The target was 1,4-dihydroxy-2-naphthoyl-CoA hydrolase from Trichodesmium erythraeum. Its site comprised a beta strand available for backbone pairing, an adjacent helical surface and the flanking loops.

Target sequence: MSFYYRRIVHFQDTDAAGVVYFVNVLAICHEAYEASLAAFDINLKVFFSNQEIAIPIIHANVDFRRPMFCGDELTIELMPKTWGDDEFEISYQVFLKEVGKKWAARASTKHVCIHPQSKSRQKLSDEIRRWLLSFQTF

Starting minibinder, 79 residues: GVARAAYFKVGGIPMLVRLRLNPKKLDFKDDDFDEDEVAISVDIEFDEETLGLLTPEHRAELKRQMRPLYEELLEEIRQ

A model of the two together, with the target as the first chain:
Amino acid sequence: MSFYYRRIVHFQDTDAAGVVYFVNVLAICHEAYEASLAAFDINLKVFFSNQEIAIPIIHANVDFRRPMFCGDELTIELMPKTWGDDEFEISYQVFLKEVGKKWAARASTKHVCIHPQSKSRQKLSDEIRRWLLSFQTF
Amino acid sequence: GVARAAYFKVGGIPMLVRLRLNPKKLDFKDDDFDEDEVAISVDIEFDEETLGLLTPEHRAELKRQMRPLYEELLEEIRQ
């Protein structure tokens, strides 16, 4: 089961030609990731300021098929791709309201769980594991 | 398609960026939706020691550093 996030393209998302700069797609997808965590009742302030656990992105990909303009209505579909004890990957598909079912951009991100001070890998918290499991159907 | 990779340092954050352009799709007029045929593909690899949340300032700097790479690929396509 996917998580859906709706977002209107803002002027600051676009370049001088009026289209979304493709690297900013990652920022928009990160908004969807944050919204998904919040929808699962994860406290974002606590989560992103935790001094004992951090979950940085170590790899990202964006494929861009269609231009997106300021004022376009986007739907971002978020779904975990794979996960293990100390990492997970998320896939995103970005849809334009006017185009319908065909994606305009897609992205993927790889997240790893570390202790921020030592930078050593550590196991994902129970909270994040339950969040990942929530995308599975019964 | 044509591709380039470059090492960037954005706000002290090292990253390896790979950019691929498909000349046939860059005008966005072709509605053929083959899943393997995208206009622009960007791949970014971060150092695990970096807490990799890009700020607006980092995104602006990345955009600035990527512009010459993008323009080099466009020039290659014109030839």
């Amino acid at each position: 089961m996917s998580f859906y996030y709706r977002r209107i393209v803002h002027f600051q998302d676009t370049d001088a030609a009026g289209v979304v700069y493709f690297v900013n797609v990652l920022a928009i997808c990160h908004e969807a990731y944050e919204a998904s965590l919040a929808a699962f009742d994860i406290n974002l302030k606590v989560f992103f300021s935790n001094q004992e656990i951090a979950i940085p992105i170590i790899h990202a990909n964006v494929d861009f098929r269609r231009p997106m303009f300021c004022g376009d209505e986007l739907t971002i579909e978020l779904m975990p791709k794979t996960w293990g004890d100390d990492e997970f990957e998320i896939s995103y598909q970005v849809f334009l309201k006017e185009v319908g079912k065909k994606w305009a951009a897609r992205a993927s991100t790889k997240h790893v769980c570390i202790h921020p001070q030592s930078k050593s890998r550590q196991k994902l918290s129970d909270e994040i594991r339950r969040w990942l499991l929530s995308f599975q159907t019964f | 398609g044509v591709a380039r990779a470059a090492y960037f340092k954005v706000g002290g954050i090292p990253m390896l960026v790979r950019l691929r352009l498909n000349p046939k799709k860059l005008d966005f007029k072709d509605d053929d939706f083959d899943e393997d045929e995208v206009a622009i593909s960007v791949d970014i690899e971060f150092d695990e020691e970096t807490l990799g949340l890009l700020t607006p300032e980092h995104r602006a700097e990345l955009k600035r550093q990527m512009r010459p790479l993008y323009e080099e690929l466009l020039e290659e396509i014109r030839q």

The binder's third strand paired with target I58 through F64, with a loop at either end, while its helix lay against target Y21, F22 and V23. All structures and binding changes described here are computational predictions, not experimental observations.

Round 1 combined V38P, at a loop valine touching target D63 and W103, with V42L, at a third-strand valine resting on target F22. Against the target, the pair made for a far better predicted binder and became the incumbent. P38 kept only the contact with target D63, while L42 retained the valine's packing and backbone hydrogen bonds. Leucine may have filled the space beside target F22 better, and proline may have stiffened the approach to the strand, but their effects were not separated.

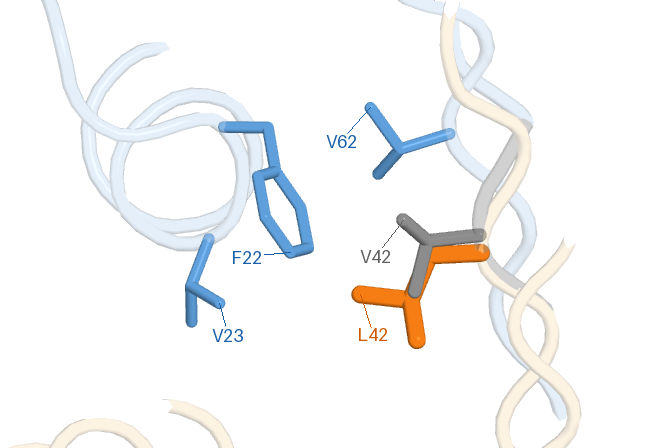
V42L is shown with the old side chain in gray, the new one in orange, and target F22, V23 and V62 in blue. The close-ups each come from a single predicted structure, whose polar contacts are dashed; the text follows the consensus of the predictions, so the two can differ.

Round 2 looked at E35D, where the loop glutamate grazed target R65, and L62F, where the helix leucine touched target V23. The predicted call was essentially no change in binding, and the incumbent stayed. D35 gained a backbone hydrogen bond to target R65, while the larger F62 found no new partner.

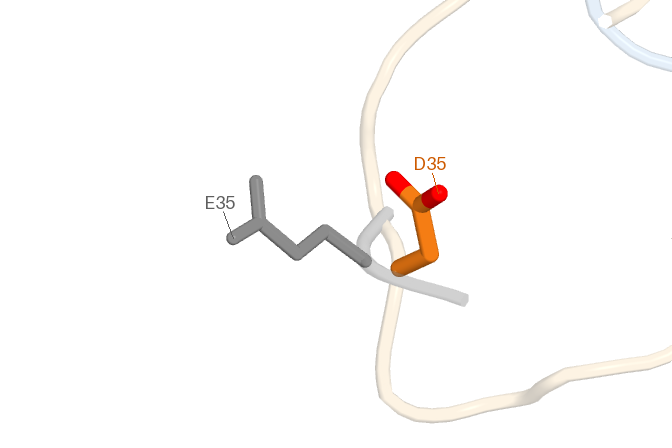
E35D is shown with no target residue near enough to draw.

Round 3 paired D30N with K63A. Loop residue D30 had brushed target R66, and helix residue K63 had touched target Y21 and V23 and hydrogen-bonded to target N24. Introducing both raised predicted affinity slightly, and they were carried forward. N30 had no steady contact, and A63 lost the bond to target N24 but kept the other partners. The helix apparently did not need a long side chain here, though the contacts leave the gain unclear.

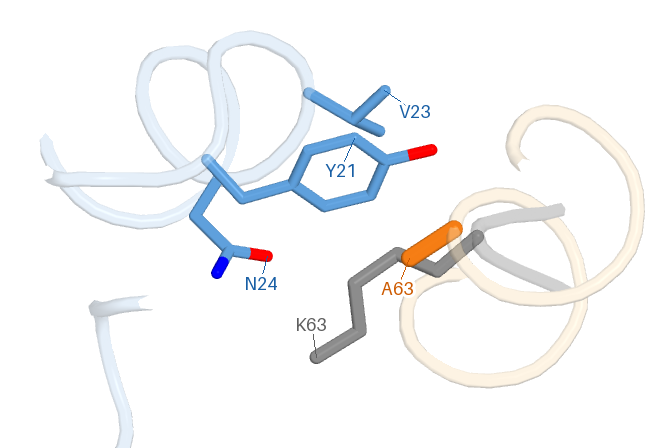
K63A is shown beside target Y21, V23 and N24.

Round 4 considered F33E and L53P in the loops and M66I in the helix. F33 had no stable partner, L53 lay on target F48 and P56, and M66 on target F22 and V23. Relative to the incumbent, modelled affinity was neither raised nor lowered, and none was kept. E33 remained unengaged, P53 only skimmed target P56, and I66 preserved the methionine's contacts, suggesting that another hydrophobic side chain could serve there.

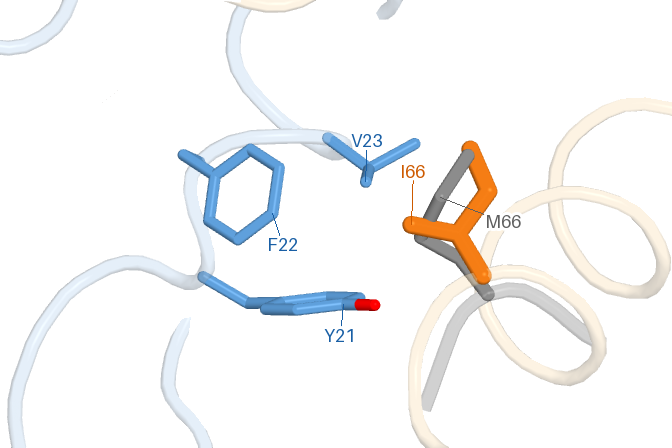
M66I is shown with target Y21, F22 and V23.

Round 5 tried I40V, at a strand residue packed against target F22 and F64, and R67H, at a helix residue that touched target Y21 and formed a salt bridge with target D15. They made for an essentially unchanged binder in the model and were dropped. V40 lost its packing with target F64 but kept the backbone pairing, and H67 held only a backbone bond to target Y21. A new salt bridge from binder D34 to target K102 may have offset the losses.

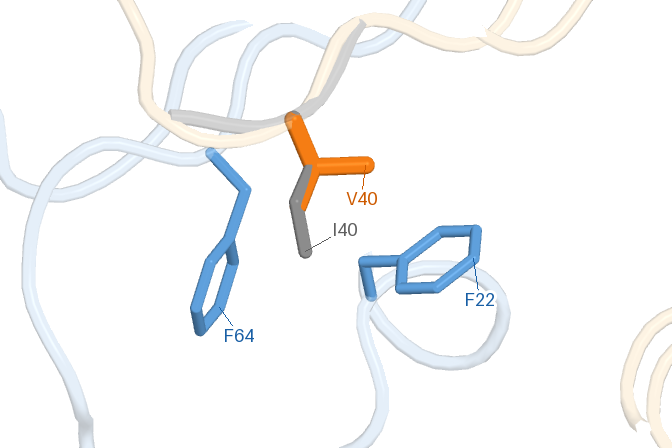
I40V is shown with target F22 and F64.

Round 6 examined F33E, G52E and L53P. Of these loop residues, F33 lacked a lasting contact, G52 grazed target P56, and L53 rested on target F48 and P56. The prediction was no real effect on binding, so the incumbent stood. E33 found no partner, E52 brushed target P56 and K119, and P53 shifted to target A54, suggesting a loop that could settle in several ways.

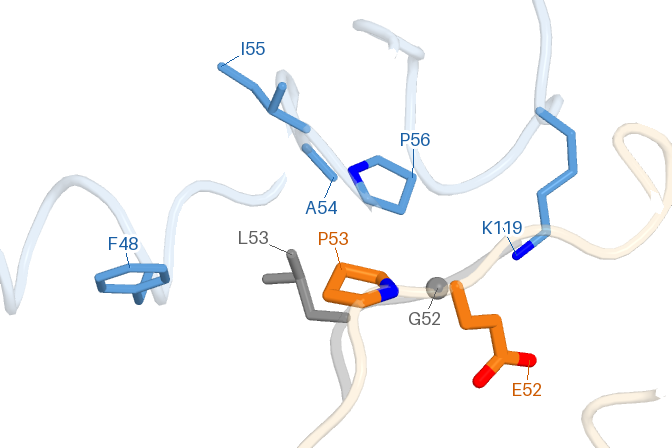
L53P and G52E are shown near target F48, A54, I55, P56 and K119.

Round 7 grouped F33E and G52E with E35D. F33 was unengaged and G52 nearly so, while E35 had a backbone bond to target R65 and a salt bridge to target K102. Introducing the three raised computed affinity slightly, giving a new incumbent. E33 now touched target K102, D35 kept only the backbone bond, and E52 stayed peripheral. Binder D31 and D36 gained salt bridges to target K102 and R106, respectively. The acidic loop may have fitted this basic patch better, although each mutation had also appeared in a neutral combination.

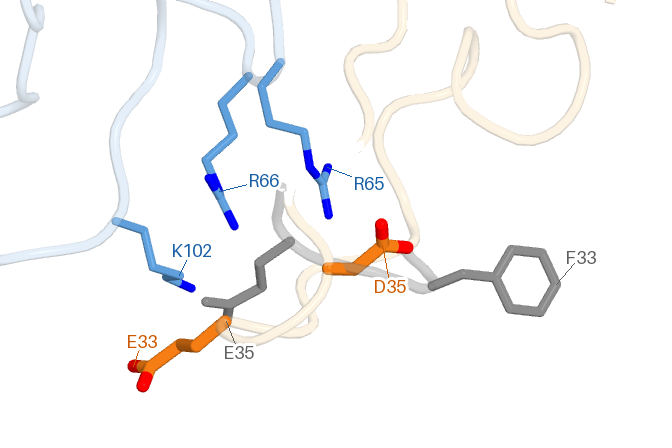
E35D and F33E are shown with target R65, R66 and K102.

Round 8 took up D43L, at a strand aspartate hydrogen-bonded to target H59, and L53I, at a leucine touching target F48, A54 and P56. Expected affinity was about level with the incumbent, which remained. L43 lost target H59 and I53 lost target F48. Binder E45 moved against the histidine and E52 formed a salt bridge with target K119, possibly compensating.

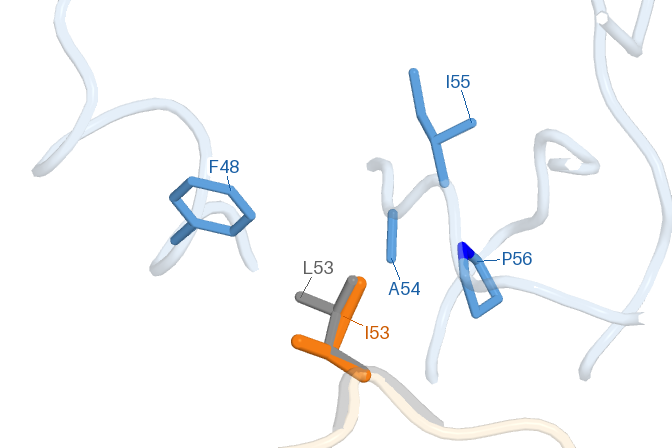
L53I is shown beside target F48, A54, I55 and P56.

Round 9 made the loop mutations D36Q and E48Y. D36 had bonded to target W103 and R106, while E48 lay on target I58 and formed a salt bridge with target R121. The pair made for a worse predicted binder and was discarded. Q36 kept only target W103. Y48 reached target P56, I58, V112 and I114, but binder L51 lost its packing on the first two. Losing both salt bridges and displacing the leucine probably outweighed the tyrosine's contacts.

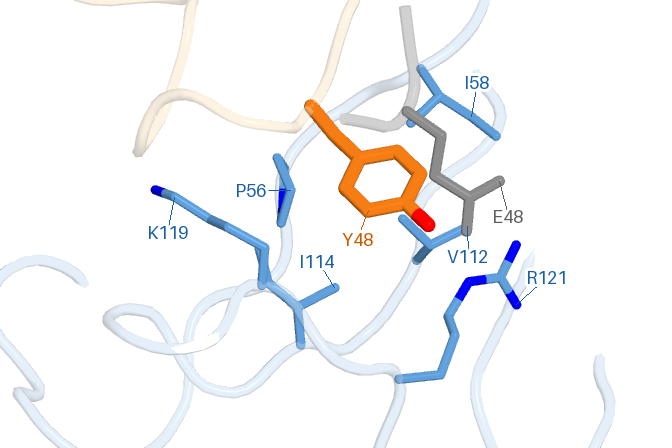
E48Y is shown, with the old binder laid onto the new pose, among target P56, I58, V112, I114, K119 and R121.

Round 10 looked at N30D, R59F and M66I. N30 now had a backbone bond to target R65, helix residue R59 touched target H30, and M66 covered target F22 and V23. The predicted call was unchanged binding, and none was adopted. D30 added a salt bridge to target R65, F59 spread across target L26, A27 and H30, and I66 kept both partners. Salt bridges lost at target R106 and D15 may have cancelled any benefit.

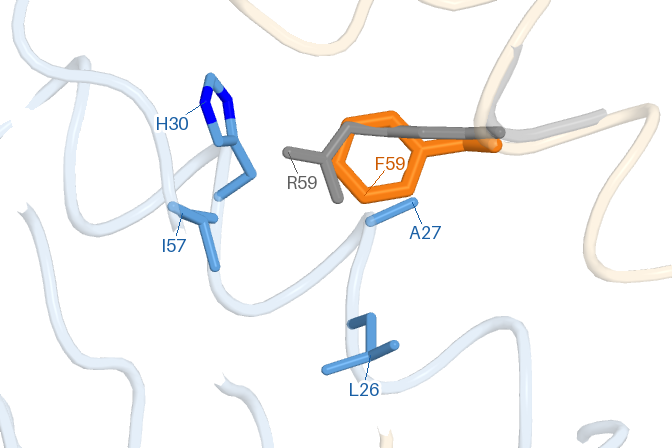
R59F is shown with target L26, A27, H30 and I57.

Round 11 combined I44V with L51F. I44 had paired through its backbone with target A60, and L51 had packed against target P56 and I58, with a backbone bond to target K119. Introducing them lowered predicted affinity, so the incumbent held. V44 kept the pairing, and F51 extended to target V112 and I114. The ring may have been too bulky, or valine may have supported the strand less well; salt bridges in the acidic loop also rearranged.

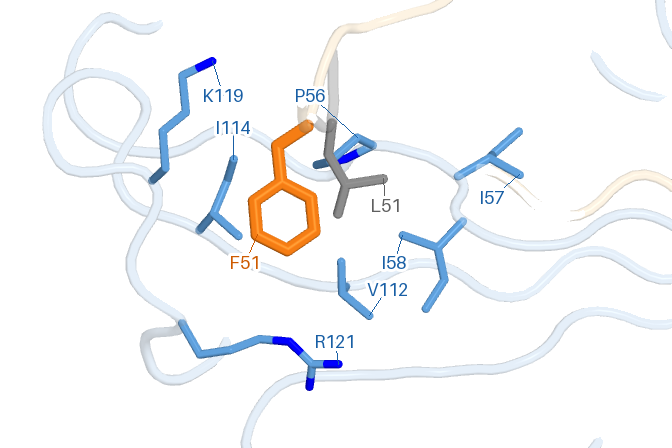
L51F is shown among target P56, I58, V112, I114 and K119.

Round 12 considered L53P and R59F together, replacing the leucine on target F48, A54 and P56 and the arginine on target H30. Modelled affinity neither rose nor fell appreciably, and both were set aside. P53 retained only target A54, while F59 again added target L26 and A27. Its wider hydrophobic contact seemed to offer no net advantage.

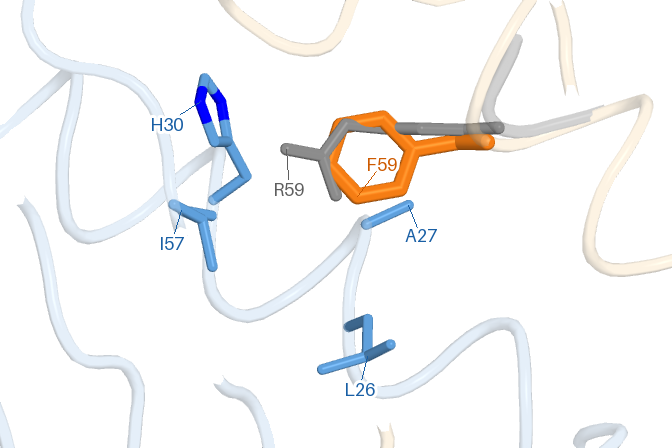
R59F is shown against target L26, A27, H30 and I57.

Round 13 tried L19I, L51A and R67K. Second-strand L19 had touched target F22, L51 target P56, I58 and K119, and R67 target D15 and Y21. The set made for a binder predicted to be about as good, and the incumbent stayed. I19 kept its contact, A51 lost target I58, and K67 lost the salt bridge to target D15. Neither lost interaction appeared essential.

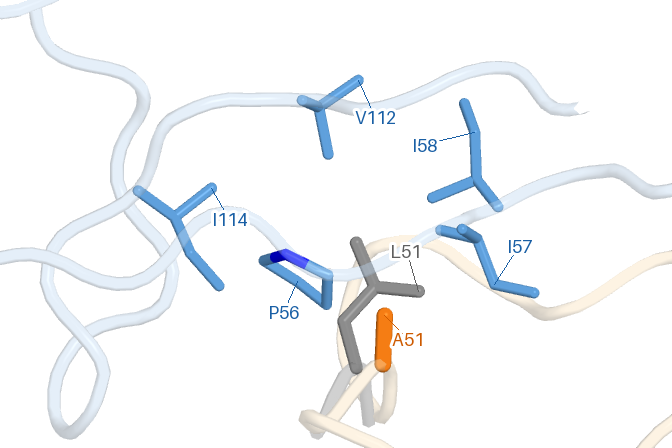
L51A is shown with target P56, I57, I58, V112 and I114.

Round 14 examined V10A, at a first-strand residue without a stable target contact, and L42V, reverting the leucine on target F22. The predicted call was reduced binding, and neither was kept. A10 remained unengaged and V42 had the same partners as leucine, so their contacts did not explain the drop. With round 1, this suggested that leucine fitted better at 42, though V10A could have loosened the binder's own fold.

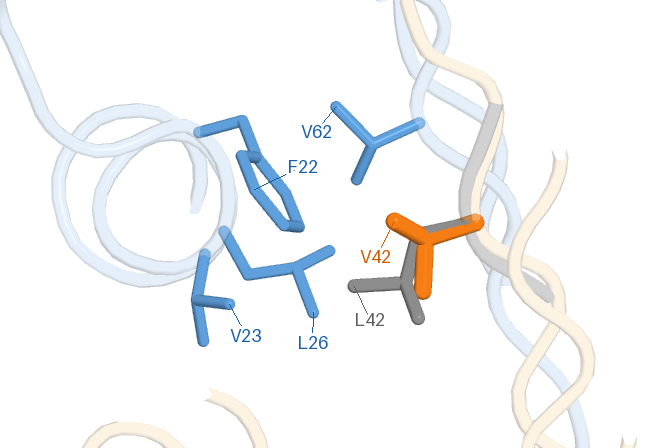
L42V is shown beside target F22, V23, L26 and V62.

Round 15 grouped N30D, I40V and R67K. N30 had bonded to target R65, I40 had packed against target F22 and F64, and R67 had engaged target D15 and Y21. Introducing them kept computed affinity about the same, leaving the incumbent in place. D30 gained a salt bridge to target R65, K67 lost the one to target D15, and V40 gave up packing on target F64, plausibly an even trade.

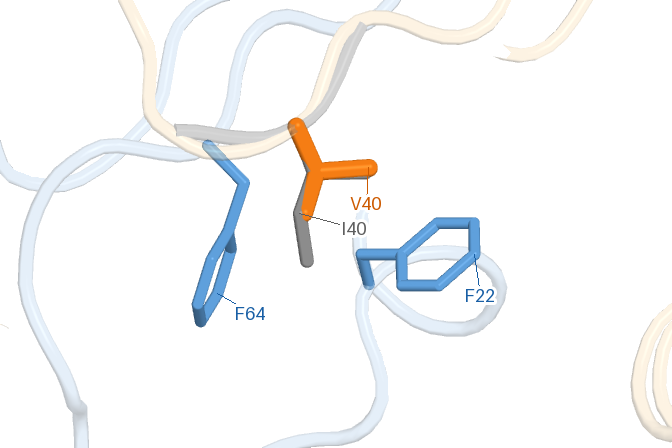
I40V is shown next to target F22 and F64.

Round 16 considered L53E, at the leucine on target F48, A54 and P56, and A63K, at the alanine on target Y21 and V23. Relative to the incumbent, predicted affinity was neither raised nor lowered, and the pair was dropped. E53 touched only target F48, while K63 restored the hydrogen bond to target N24. Both positions seemed permissive.

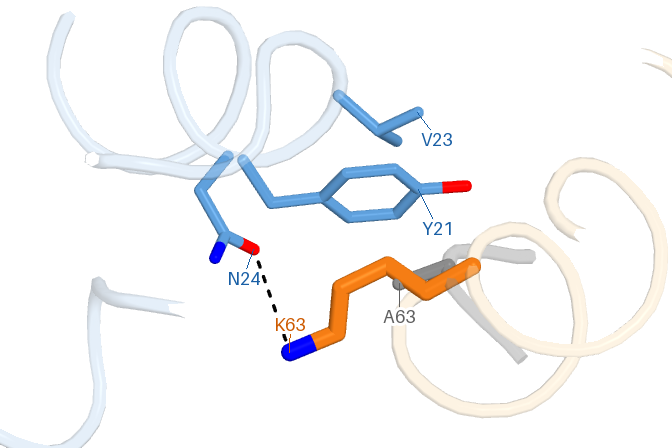
A63K is shown with target Y21, V23 and N24.

Round 17 altered the acidic loop with D31E, E33N and D36L. D31 had salt bridges to target R66 and K102, E33 touched that lysine, and D36 bonded to target W103 and R106. These made for an essentially unchanged binder in the prediction and were not retained. E31 disengaged and N33 only grazed target R65, but L36 lay against target R65, K102 and W103. Nonpolar packing may have replaced the lost charge pairs.

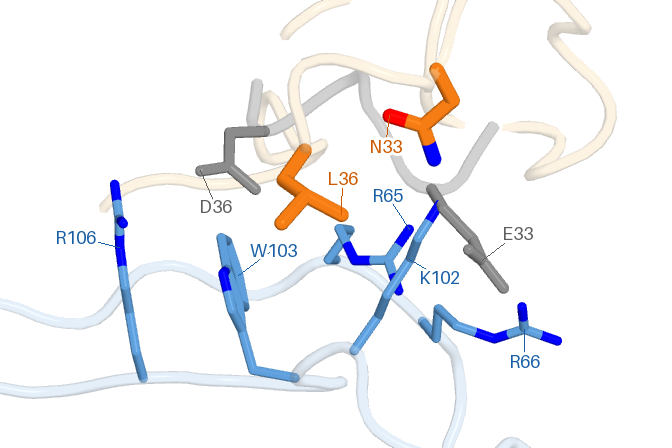
D36L and E33N are shown near target R65, R66, K102, W103 and R106.

The best design overall was the incumbent from round 7, carrying D30N, F33E, E35D, V38P, V42L, G52E and K63A. It was predicted to bind far better than the start, with a confidently modelled interface.

Final sequence: GVARAAYFKVGGIPMLVRLRLNPKKLDFKNDDEDDDEPAISLDIEFDEETLELLTPEHRAELARQMRPLYEELLEEIRQ

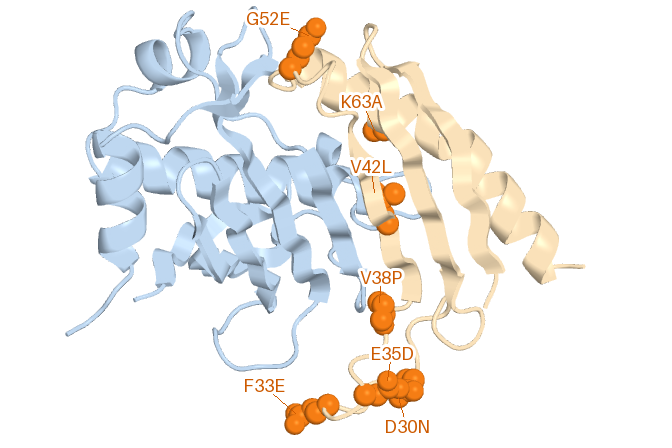
The final complex is shown with the target in pale blue, the binder in pale orange and the side chains that differ from the start as orange spheres.

The predictions favored a binder whose residues 39 to 46 paired with target I58 through F64, with hydrophobic side chains at binder 19, 40, 42, 62, 66 and 70 around target F22 and V23. The strongest preference was for proline at 38 together with leucine at 42. An acidic loop facing target R65, R66, K102 and R106 accompanied a slight gain, though individual salt bridges there were replaceable. Binder positions 53, 59, 63 and 67 tolerated varied side chains.

Near target P56 and I58, the predictions favored keeping binder E48 and an aliphatic residue at 51, where even alanine was tolerated. The combinations to avoid were D36Q with E48Y, I44V with L51F, and V10A with L42V. Both aromatic substitutions aimed at target V112 and I114 touched more of the target, yet belonged to designs with weaker predicted binding.